Client: My target is an anti-anti-sigma factor from Gammaproteobacteria, possibly just one domain of it. Its sequence is: MQSGEVLAGCVEQIFYLRFTGDVRLPWCVSLEDYCNHVLQNKAVDSLLVDLSQSENLDSTTLGILAKIGIAAKSKLGSVPSIYLDDAGIERLLASMGFTAIFNVYRLPPPALPQLPVLPILDVVEDEMQDSVIDAHRALMQMNQRNSEQFESLVETLEQSRDQARNHKHDHKHDHKQGNETP

My starting design is a 64-residue minibinder: MSEENFTEEQRKRLQRFAELRQKLKEKVLEQEENGEGDEYNEFLYIILKGSYENYKEYLEEKNQ

Where do the two meet?

Consultant: The binder's first helix lies against target residues including E125, L153 and S160. Its second runs from target R91 and R145, past L92, M96 and S59, to R24, L25 and M128. Every structure and effect I describe comes from a computed prediction, with nothing measured. Each variant is compared with the parent sequence, meaning the best design up to that point.

Client: Binder D38, in the loop between the helices, forms a salt bridge with target R145. What does D38L do?

Consultant: It is predicted to weaken binding greatly, and no reliable complex emerges. Leucine cannot pair with arginine's charge, which probably costs the loop an anchor.

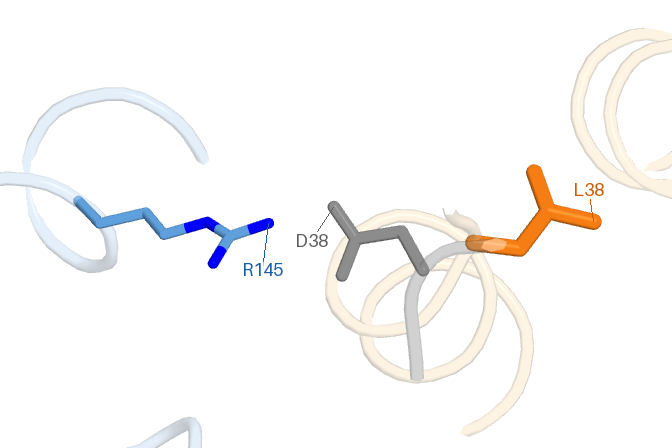
D38L beside target R145, with the old side chain in gray, the new one in orange and target residues in blue. In every panel, a dashed line is a polar contact in that particular model; the text counts only contacts that most of the models share.

Client: F43, on the second helix, rests against target R91 and L92. What about F43L?

Consultant: Predicted binding is essentially unchanged, so the parent sequence stays. Leucine keeps both contacts and adds target G88, suggesting that the aromatic ring is dispensable.

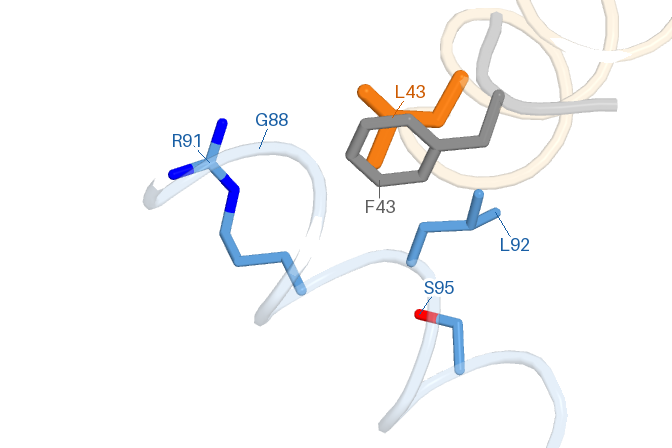
F43L with target G88, R91, L92 and S95.

Client: E39 both lies against target R91 and forms a salt bridge with it. How does E39D fare?

Consultant: It ranks worse. Aspartate retains the salt bridge but loses the packing, so glutamate's extra carbon seems useful for lying alongside the arginine.

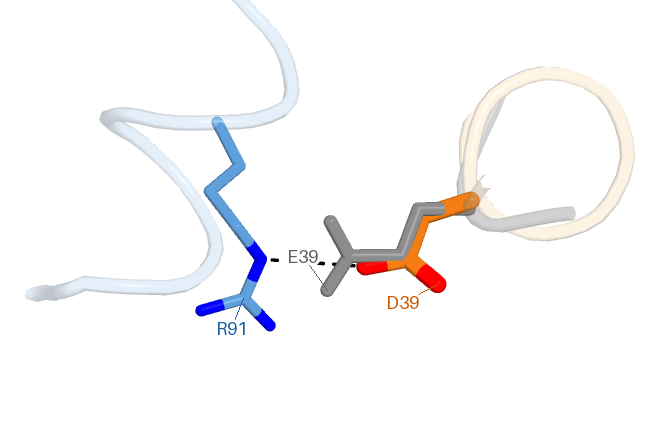
E39D next to target R91.

Client: On the first helix, Q10 touches target E125 and hydrogen bonds to it. And Q10R?

Consultant: The ranking hardly moves, and Q10 stays. Arginine turns the hydrogen bond into a salt bridge, but binder R13 already pairs with E125, so another positive charge may add little.

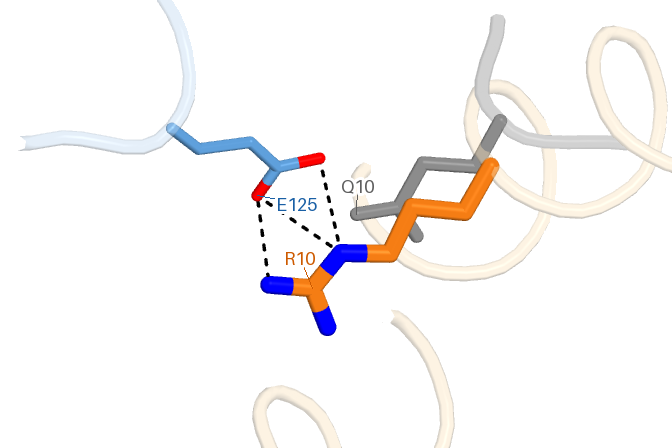
Q10R next to target E125.

Client: Y58 sits against target L25 and M128. What happens with Y58R?

Consultant: That brings a large predicted loss, leaving the binder's placement uncertain. Both neighbors are hydrophobic, and pressing a charged group against them is probably costly.

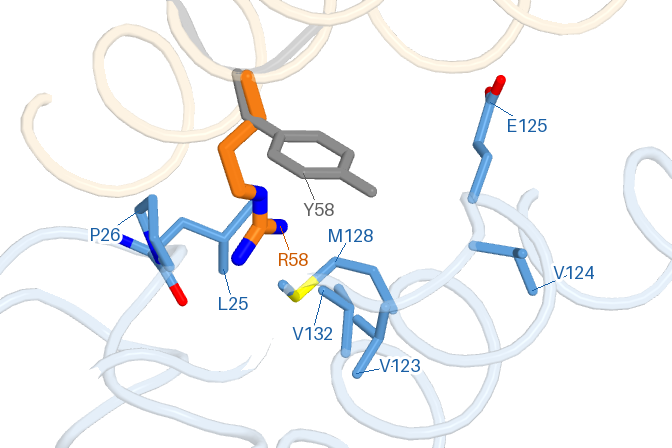
Y58R overlaid on the parent pose, near target L25, P26, E125 and M128.

Client: Y40 contacts target S95, M96, R145 and Q149, and hydrogen bonds to the N146 side chain and the backbone of R145 and N146. What about Y40W?

Consultant: It ranks far worse, with no dependable docking. Tryptophan is bulkier and lacks the hydroxyl, so it probably cannot reproduce tyrosine's combination of fit and hydrogen bonding.

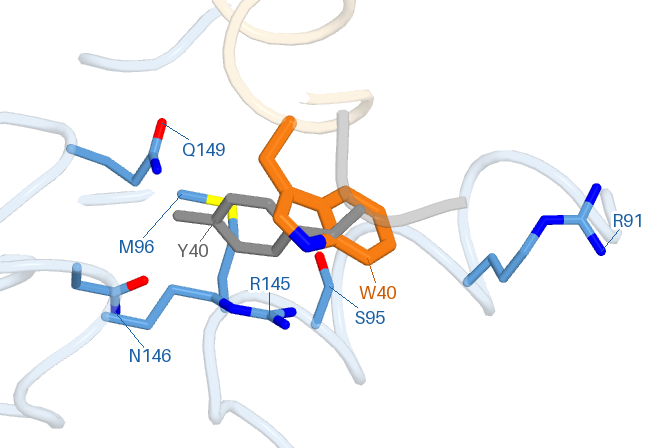
Y40W among target S95, M96, R145, N146 and Q149.

Client: L20, on the first helix, leans on target L153. How does L20K do?

Consultant: Predicted binding is sharply reduced, and the model cannot settle on an arrangement. Lysine likely spoils a leucine-to-leucine contact by bringing a charge that prefers water.

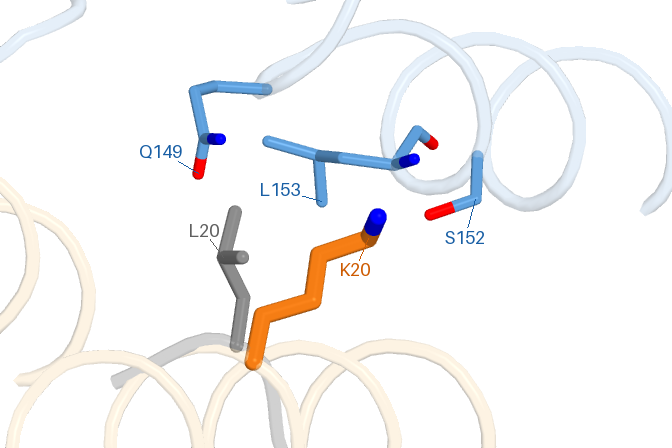
L20K overlaid on the parent pose, near target Q149, S152 and L153.

Client: E57 has a salt bridge to target R24. Suppose the charge is reversed, with E57K?

Consultant: The variant ranks far worse. Lysine still touches R24, but an attractive pair becomes two positive charges, the likely cause. Binder E61 picks up a salt bridge to R24, apparently without compensating.

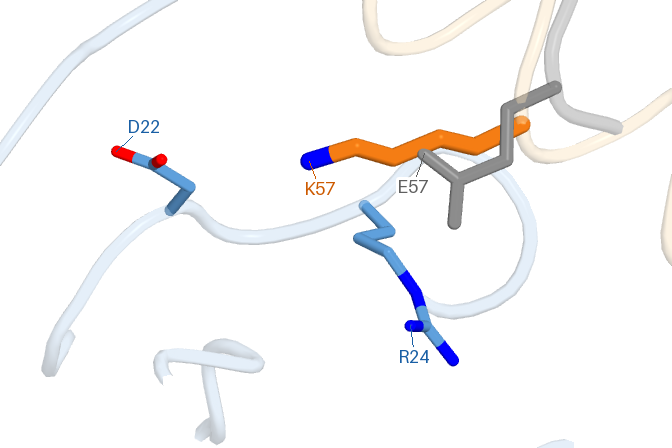
E57K with target D22 and R24.

Client: N54 touches target R24 and hydrogen bonds to both R24 and D58. What does N54W give?

Consultant: A large predicted loss. Tryptophan lies against target R24, L25 and D58, but both hydrogen bonds disappear, as does binder Y58's contact with L25. The big ring may crowd its neighbor while leaving polar partners unsatisfied.

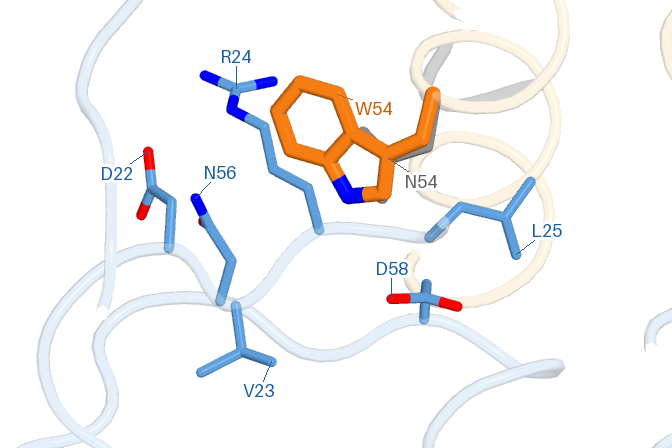
N54W near target R24, L25 and D58.

Client: L48 is in contact with target F150. What about L48Y?

Consultant: This mutation is predicted to weaken binding severely, and no trustworthy complex forms. Perhaps the space that accommodates leucine cannot take a longer, rigid ring with a polar tip.

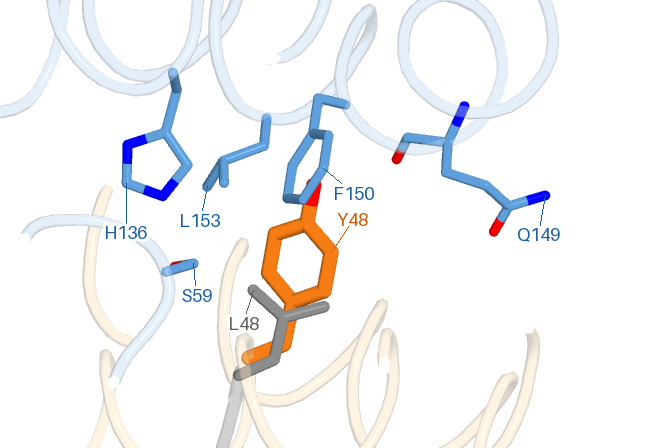
L48Y overlaid on the parent pose, near target H136, F150 and L153.

Client: Back to Y40, with its packing and hydrogen bonds around target M96 and N146. How does Y40S compare?

Consultant: It ranks far below the parent sequence, without a convincing pose. Serine has a hydroxyl but presumably lacks the reach and bulk. Together with tryptophan, this suggests the site needs tyrosine's ring and hydroxyl in combination.

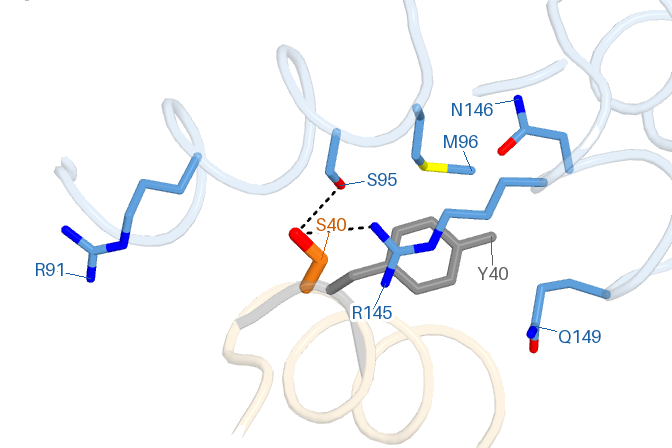
Y40S among target S95, M96, R145, N146 and Q149.

Client: And D38N, at the residue that pairs with target R145?

Consultant: Predicted binding is greatly reduced, and the docking becomes uncertain. Asparagine nearly matches aspartate in shape but is neutral, like leucine, so the negative charge appears to be what counts.

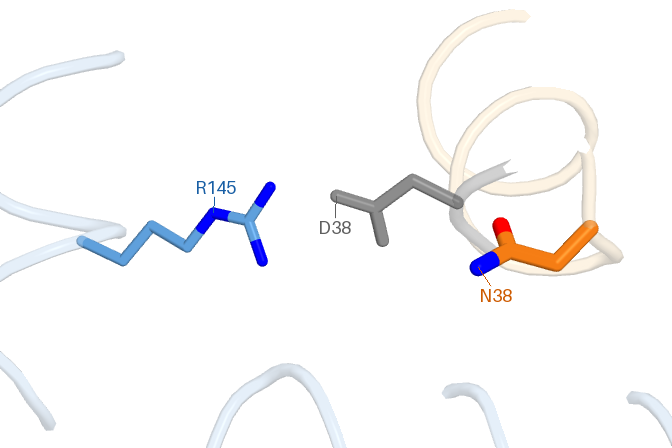
D38N overlaid on the parent pose, beside target R145.

Client: What about Y58M, where the tyrosine meets target L25 and M128?

Consultant: It is predicted to strengthen binding, and this variant becomes the parent sequence. Methionine keeps both contacts, so the contacts alone do not explain the gain. A flexible, nonpolar chain may settle onto this patch better than a rigid tyrosine or a charged arginine.

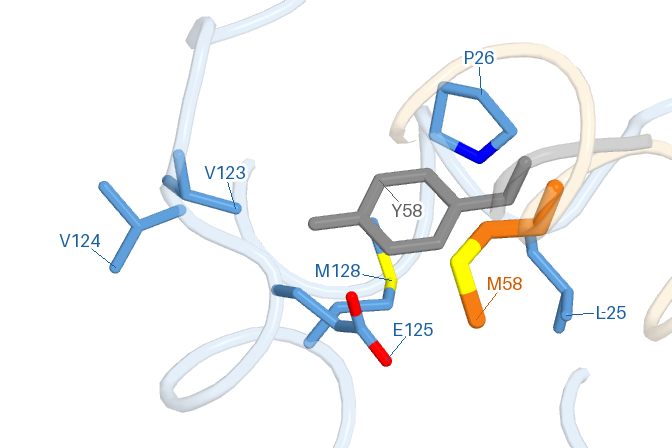
Y58M near target L25, P26, E125 and M128.

Client: In this parent sequence, S51 hydrogen bonds to the side chain and backbone of target S59. What does S51N do?

Consultant: It ranks far worse, and the binder has no well-defined placement. Serine's short reach implies a close approach to the target, where an amide may not fit.

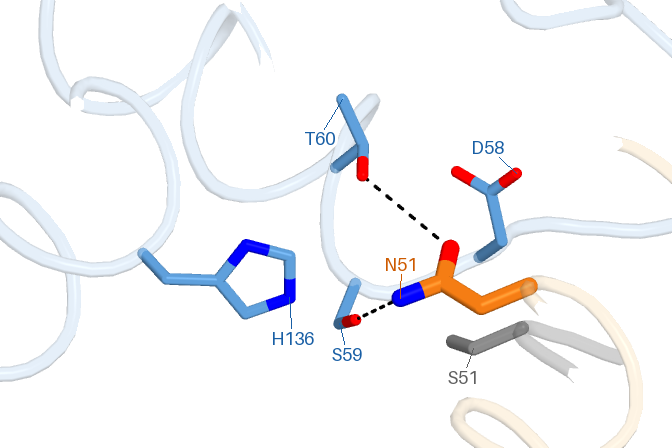
S51N with target D58, S59, T60 and H136.

Client: F43 now rests on target G88, R91 and L92. How about F43N?

Consultant: That gives a predicted gain, so the parent sequence now carries both Y58M and F43N. Asparagine hydrogen bonds to target S95 and the R91 backbone while touching L92 and S95, and binder L44 gains contact with target M96. The new hydrogen bonds plausibly provide what neither phenylalanine nor leucine can.

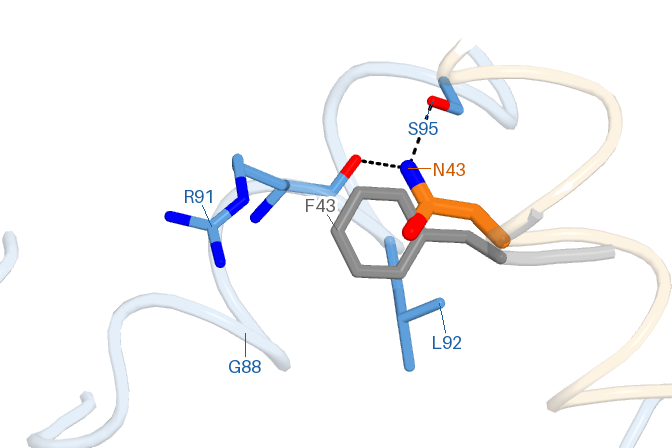
F43N with target G88, R91, L92 and S95.

Client: K12, on the first helix, only grazes target T156 and Q163. And K12R?

Consultant: Predicted binding stays about level, and K12 is kept. Arginine also brushes target Q159 and S160, but such glancing contacts probably contribute little.

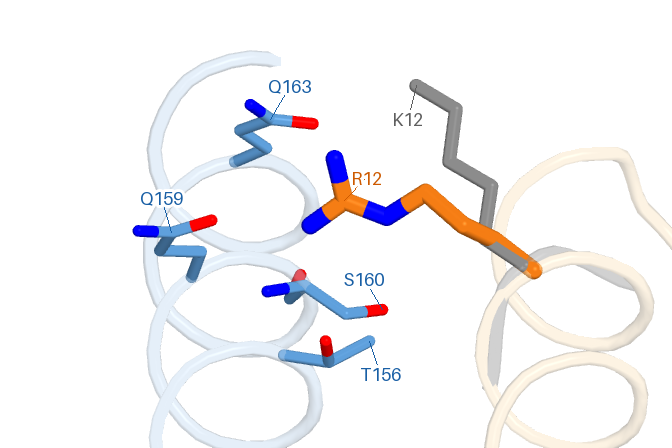
K12R near target T156, Q159, S160 and Q163.

Client: What does S51D do, at the serine bonded to target S59?

Consultant: Predicted binding is reduced. Aspartate keeps both hydrogen bonds and presses against S59, but brings a negative charge close to target D58, and binder N54 loses its packing on that residue. Repulsion may add to the crowding suspected with asparagine, though the contacts do not explain why aspartate suffers less.

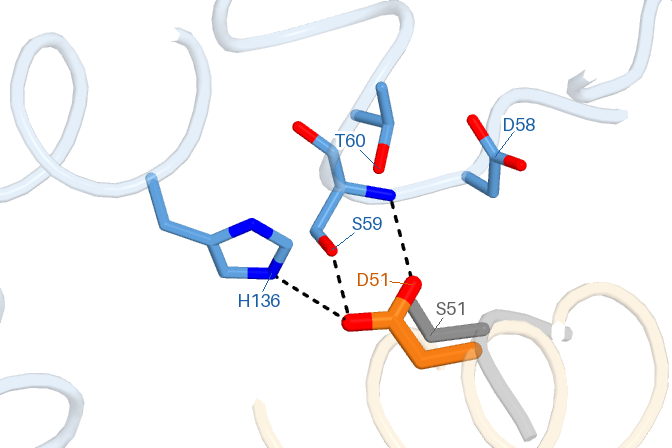
S51D with target D58, S59, T60 and H136.

Client: G50 makes only faint contact with target D58. What about G50L?

Consultant: It ranks about the same, so glycine stays. Leucine reaches target N56 and D58, but a hydrophobic side chain probably earns little against these polar residues.

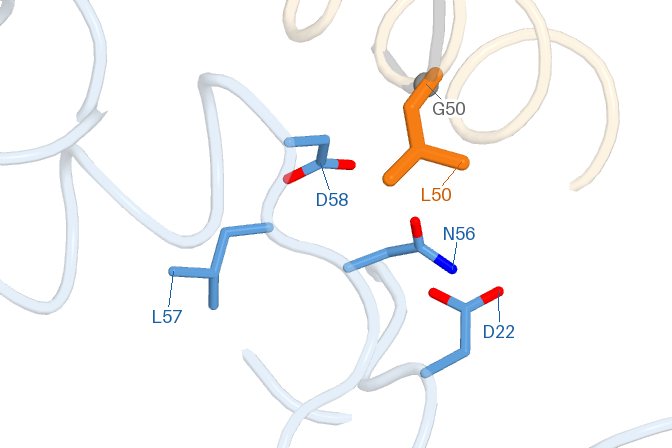
G50L with target D22, N56, L57 and D58.

Client: Which design is best overall?

Consultant: The one with Y58M and F43N, which ranks far better than the start and has a confidently predicted interface. Its sequence is: MSEENFTEEQRKRLQRFAELRQKLKEKVLEQEENGEGDEYNENLYIILKGSYENYKEMLEEKNQ

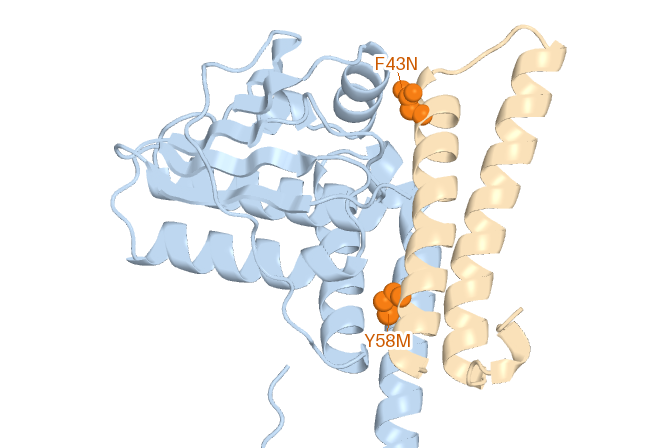
The final complex, with the target in pale blue, the binder in pale orange and the side chains changed from the start as orange spheres.

Client: So what does this target want from a binder?

Consultant: The predictions favor acidic residues facing three target arginines: aspartate at binder position 38 for R145, glutamate at 39 for R91 and glutamate at 57 for R24. They favor tyrosine at 40, combining packing with hydrogen bonds, and compact polar residues elsewhere on the second helix: asparagine at 43 for target S95 and the R91 backbone, serine at 51 for S59 and asparagine at 54 for D58.

Hydrophobic patches are best matched by nonpolar side chains of moderate size, with leucine at 20 against target L153, leucine at 48 in the vicinity of F150, and methionine at 58 against L25 and M128. Binder R13, F17, L44 and I47 also make interface contacts, but no variant tests them. Positions 10, 12 and 50 tolerate the one mutation each receives, with no predicted gain.

The predictions argue against neutralizing D38, shortening E39, reversing the charge of E57 or replacing Y40. They also disfavor positive charges at 20 and 58, and larger side chains at 48, 51 and 54.